# Editing a minibinder against a Streptococcus suis PadR protein

The target was the transcription regulator PadR N-terminal domain-containing protein from Streptococcus suis.

Target sequence: MPKQRILPHIILGIMGASGQMVTGKQITDYVQRDLGEFWQVAHSQVYPELKRMTKEELITCHAVPGNEKEKQYAMTATGRQILDEWLSIPNEETPQQRDLFSIKMFFYP

Starting binder: SRREMREVYDEIGRRLDEMIEIAKEISPELAEFVKNFRGYMGRDKKRALEALRNARSEEELRKLRKELRKLRRFARRTRKLKRRLERRRERLRQ

Here is the predicted structure of the unmutated complex.
């Protein structure tokens, strides 16, 4: 369970908001451009996290037609369940509560 | 400084109350989520004001001034979050 890893939930949230497969570049762009005002995440962590999430079967990895160097990702049913559960859990009273509130507000259905 | 901190917490609280009303138009789960955070902010306000009342050292005061700066940044963030929430409500109305 990735409950202590915030980045996997952000990635799942981006996929849920997109409604389509997303590339690693689209995820890093979203983290930097759209979430940067609310949450500072080292974008260099995105690709290693995508690899772990694929191994954990939270997402699937697919080739991008016409671009072998680029991968695109889709959320699995397990990934969706994890995202929905994370959004439903009240934030703990920790120093990061304001950041968690801001991020979860972005992705609440 | 104590008055300033109270004013920023109160601004955030009023905005969260408005966001709760907007969220009710979107979903009961979202409204409950914002309401729970509103409760946290009320508890945090009490903690912060008590810390200011009891502060005695320059280091304690410096830490509390840093908290106030962070709180002001968060207040600006809640304005952006509210505007985003309003746009979600408008999309649902269409």

All structures here were generated by computer, and every effect on binding was predicted from them rather than measured.

## Binder helices 1 and 3

Round 1 tried L16P, and its predicted binding was judged worse than that of the starting design, the first parent. Neither version settled reliably on the target, so contacts cannot explain the result. Proline lacks a backbone NH and tends to break helices, so it may have disturbed helix 1.

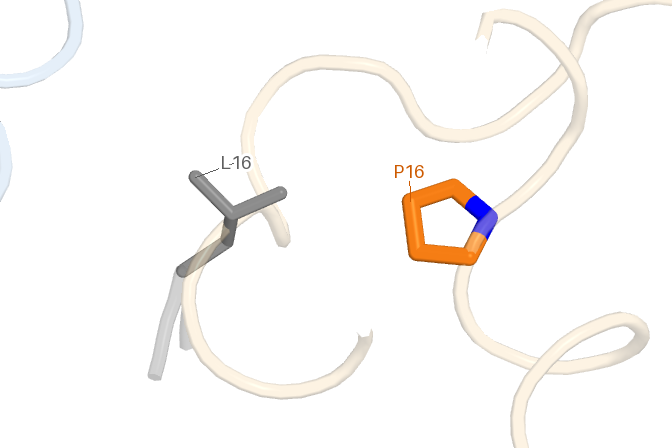
L16P with the old binder laid onto the new pose, old side chain gray and new one orange; target residues, blue in close-ups, are too distant to appear. The close-ups each come from a single predicted structure, whose polar contacts are dashed; the discussion ignores those that don't recur across predictions.

Round 2 tried R77W, and the modelled binding was about as strong as the parent's. Trading a positive charge on helix 3 for a large aromatic ring left the binder's placement uncertain, and the edit was dropped.

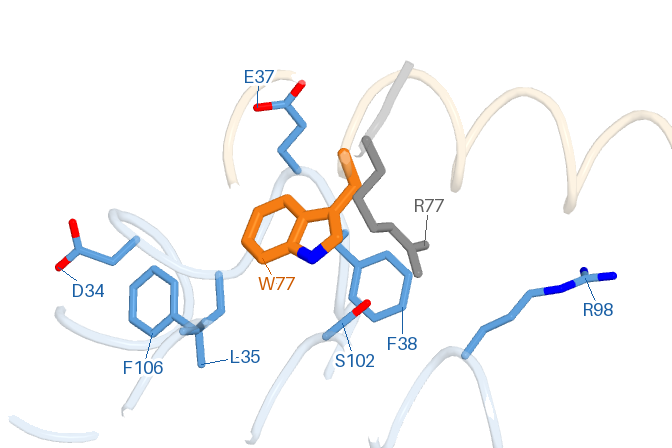
R77W with nearby target residues, including D34, E37, F38 and F106.

In round 3, the predicted binding of R77F also paralleled the parent's. The smaller ring did no more than tryptophan to establish a dependable pose, so R77 stayed.

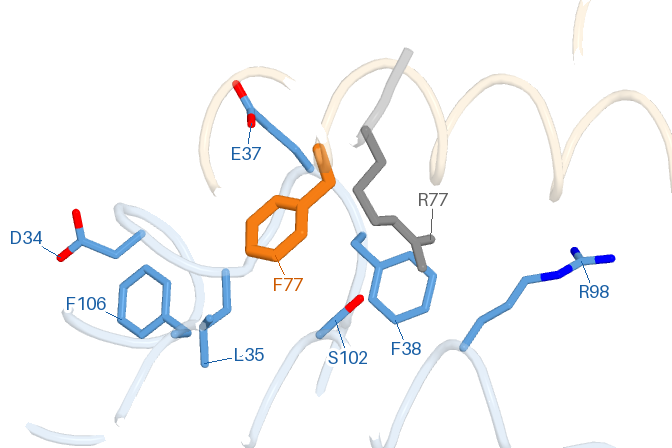
R77F with nearby target residues, including E37, F38, S102 and F106.

## Helix 2 and the target's F101 to Y108 stretch

Round 4 tried F33H, and what it did, basically, was boost predicted binding. The binder now had a credible pose, in which H33 lay against target F101, K104, M105 and Y108 and hydrogen bonded to Y108 and the backbone of F101. Histidine keeps a flat ring while adding nitrogens that can make such bonds, which plausibly helped fix the binder's position. This design became the parent.

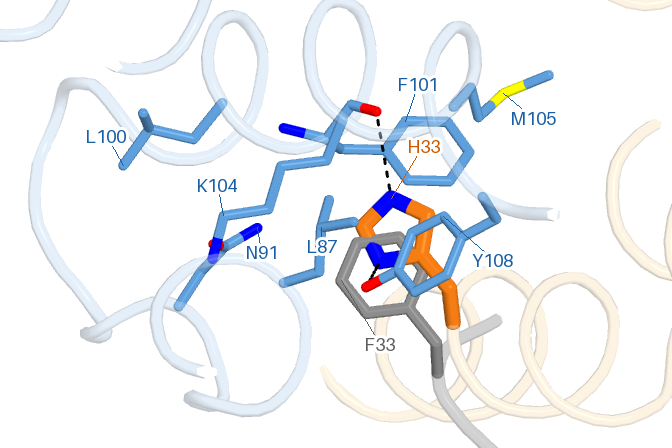
F33H among target residues including F101, K104, M105 and Y108.

In round 5, V34W showed far poorer predicted binding. Binder V34 had rested against target F101, and with tryptophan the complex lost its well-defined arrangement. The double ring was probably too large for the space next to binder H33, and valine was retained.

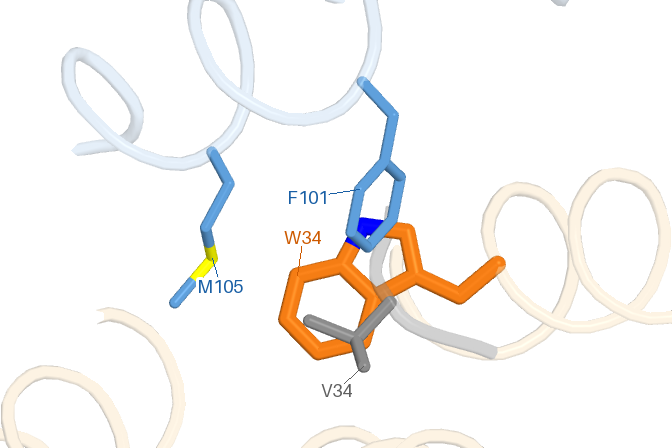
V34W beside target F101 and M105.

Round 6's edit, E29D, spared predicted affinity without improving it. Both acids touched target Y108, suggesting that this contact did not need glutamate's extra length. The parent kept E29.

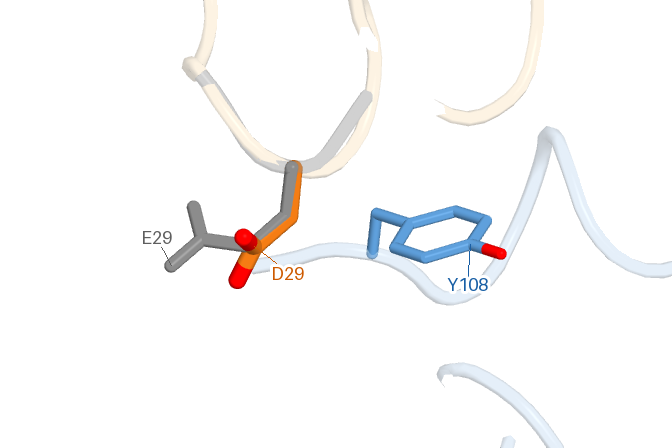
E29D beside target Y108.

## The C-terminal part of helix 3

Round 7 compared R84Q with the parent, and its computed binding was judged about equivalent. Binder R84 had formed a salt bridge with target D34 and leaned on target F106, whereas glutamine only grazed F106. Apparently the salt bridge contributed little overall, as is common when water competes for the charges. The edit was not kept.

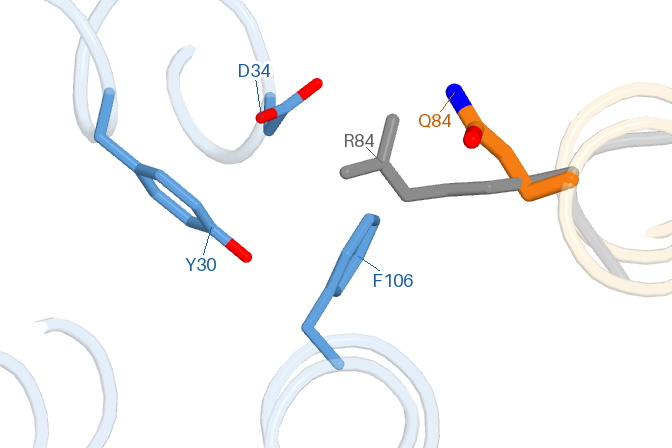
R84Q with target Y30, D34 and F106.

With L85K, in round 8, the modelled binding was far weaker than the parent's. Binder L85 had sat against target M105, a natural pairing of two greasy side chains, and the lysine variant could not be placed with confidence. A charge was probably costly in that hydrophobic spot, and L85 stayed.

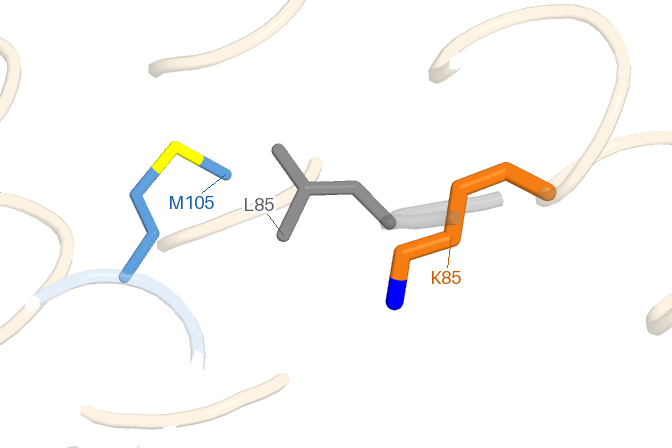
L85K beside target M105, with the variant laid onto the earlier design's pose.

In round 9, R84Y outperformed the parent in predicted binding and was carried forward. Tyrosine gave up the salt bridge to target D34 but stayed against target F106. Taken with the glutamine result, this suggests that an aromatic neighbour for F106 was worth more than the charge pair.

Contacts also shifted along helix 2 and may have contributed. Binder F37 moved from target R98 to P95, while binder Y40 left target Q97 to touch E92 and hydrogen bond to the backbone of T94. Binder R43 lost its salt bridge with target E93.

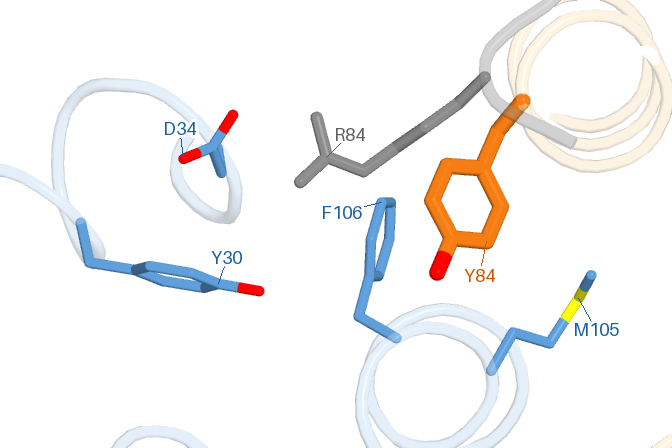
R84Y with target Y30, D34, M105 and F106.

## Helices 2 and 3 around target M105 and Q96

Round 10 combined L30I and K70N, and the pair boosted predicted affinity. On helix 2, I30 kept leucine's contacts with target M105 and Y108. On helix 3, N70 settled against target Q96, which lysine had only brushed. Target M105 also gained a contact with binder V34 and lost one with binder M19.

Isoleucine's different branching may have suited the hydrophobic patch, or the short, neutral asparagine may have suited the target's glutamine. Neither edit was tried alone, so the credit cannot be divided. Both passed into the new parent.

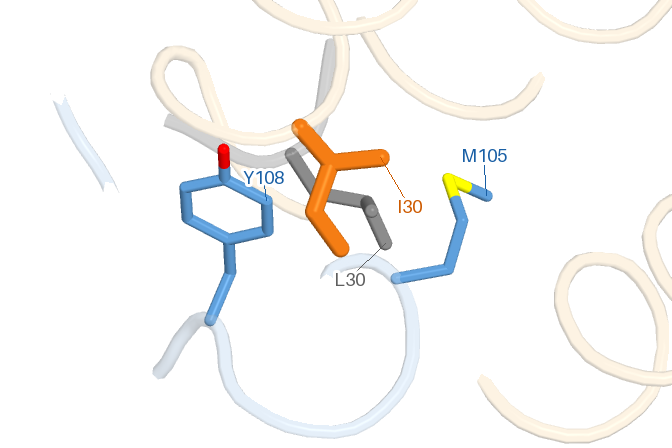
L30I beside target M105 and Y108.

Round 11 tried L81R, and its basic effect was to reduce predicted binding sharply. Binder L81 had nestled among target F38, F101, S102, M105 and F106, and with arginine no reliable pose remained. That largely nonpolar pocket probably could not accommodate a long, charged side chain. The parent was unchanged.

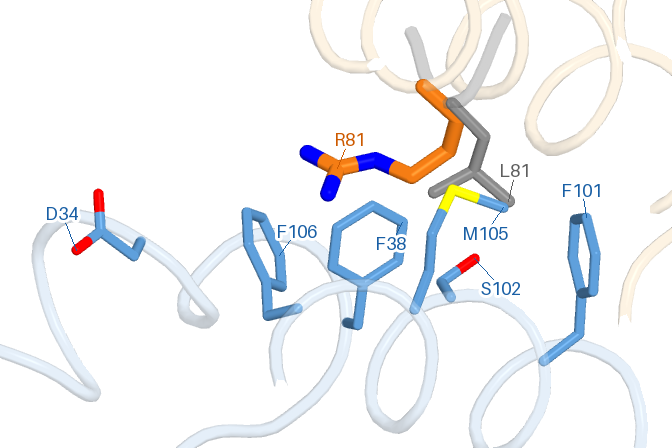
L81R among target D34, F38, F101, S102, M105 and F106.

## Helix 2 and the target loop from N91 to Q97

In round 12, F37Y showed better predicted binding and became the parent. The ring kept its contacts with target N91 and F101, and tyrosine added a hydrogen bond to the backbone of target E93. The likely benefit was a hydroxyl that reached the loop without sacrificing the existing packing. Elsewhere, binder M41 and L71 picked up target P95 and binder R73 met target Q97, while binder R77 lost its packing contact with target D99.

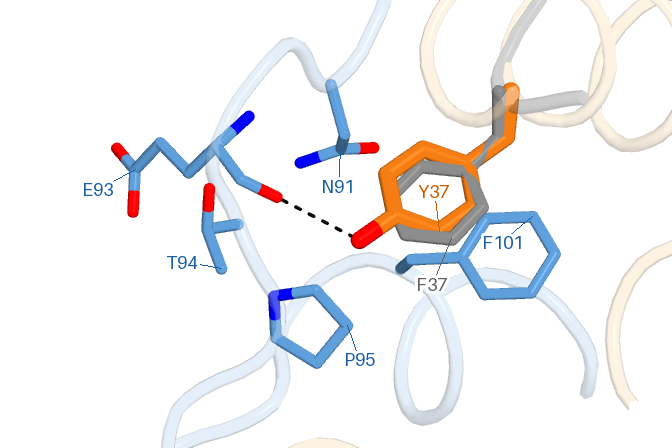
F37Y with target N91, E93, T94, P95 and F101.

Round 13's edit, D44E, compromised predicted affinity. Binder D44 had both touched and hydrogen bonded to target T94, but glutamate kept only the touch. Binder N70 and R73 also came away from target Q96 and Q97, respectively, and binder R77 lost its hydrogen bond to the Q97 backbone. Since the charge was the same, the extra methylene probably spoiled the geometry along the loop. D44 was retained.

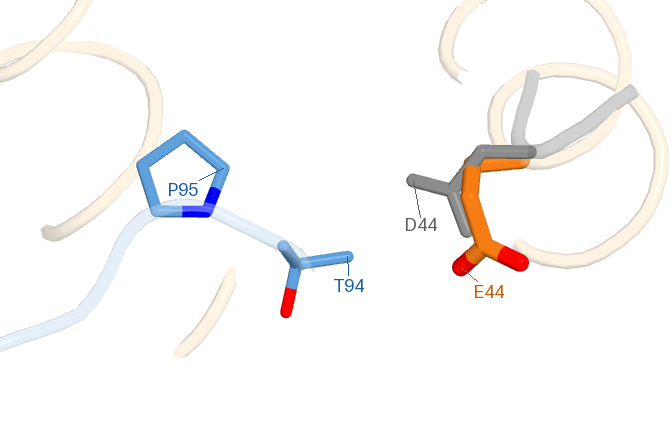
D44E beside target T94 and P95.

## Positions across the three binder helices

Round 14 tried L81R again, now in the parent carrying Y37, and its predicted binding was judged far worse. Here leucine had contacted target S102, M105 and F106, and arginine again left the binder without a trustworthy placement. The added loop contacts apparently could not make up for a charge in this pocket, so L81 stayed.

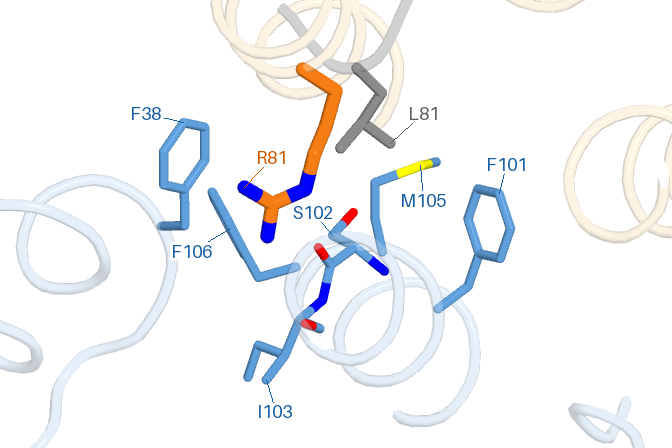
L81R among target residues including F38, S102, M105 and F106.

With R6E, in round 15, the modelled binding was about as strong as the parent's. Neither residue at this helix 1 position made a lasting contact with the target, which probably explains why reversing the charge mattered so little. The edit was dropped.

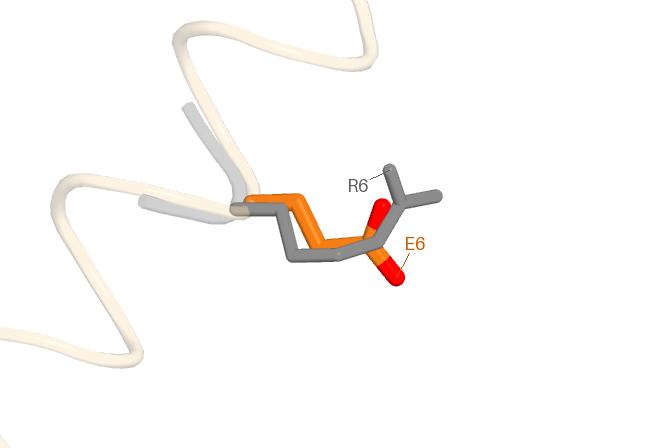
R6E, with no target residue close enough to be drawn.

In round 16, V34I paralleled the parent in predicted binding and was not kept. Isoleucine touched target F101 and M105 just as valine had. Alongside V34W, this suggests that the site had room for an extra carbon but not for a bulky ring system.

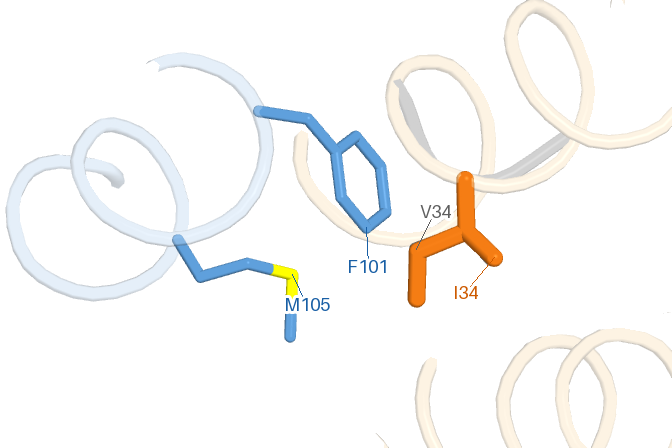
V34I beside target F101 and M105.

## The interface as a whole

The best design was the one from round 12, carrying L30I, F33H, F37Y, K70N and R84Y. It had a confidently modelled interface and was predicted to bind far better than the start.

Final binder: SRREMREVYDEIGRRLDEMIEIAKEISPEIAEHVKNYRGYMGRDKKRALEALRNARSEEELRKLRKELRNLRRFARRTRKLKRYLERRRERLRQ

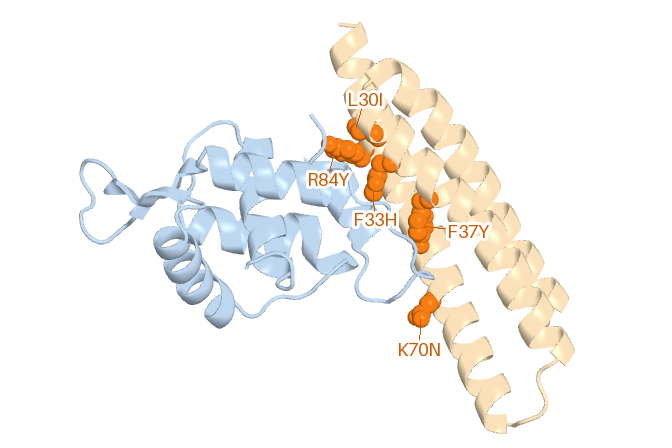
The whole final complex, with the target pale blue, the binder pale orange and the side chains that differ from the start shown as orange spheres.

The predictions favored a hydrophobic face over target F101, M105, F106 and Y108. On the binder, that meant leucines at 81 and 85, a compact valine or isoleucine at 34, an aliphatic side chain at 30 and tyrosine at 84. They also favored rings that could both pack and hydrogen bond, with histidine at 33 reaching target F101 and Y108, and tyrosine at 37 reaching the backbone of target E93.

Along the target loop, the favored design used polar side chains of suitable length. Binder Y40 and D44 hydrogen bonded to target T94, and binder N70, tested only together with I30, lay against target Q96. Binder R43, R77 and K80 formed salt bridges with target E92, D99 and E37, respectively, although their individual worth in this pose was not tested.

The edits at binder positions 6 and 29 made little predicted difference. What the predictions argued against was proline at 16, a longer acid at 44 and, most strongly, tryptophan at 34 or a positive charge in place of the leucine at 81 or 85.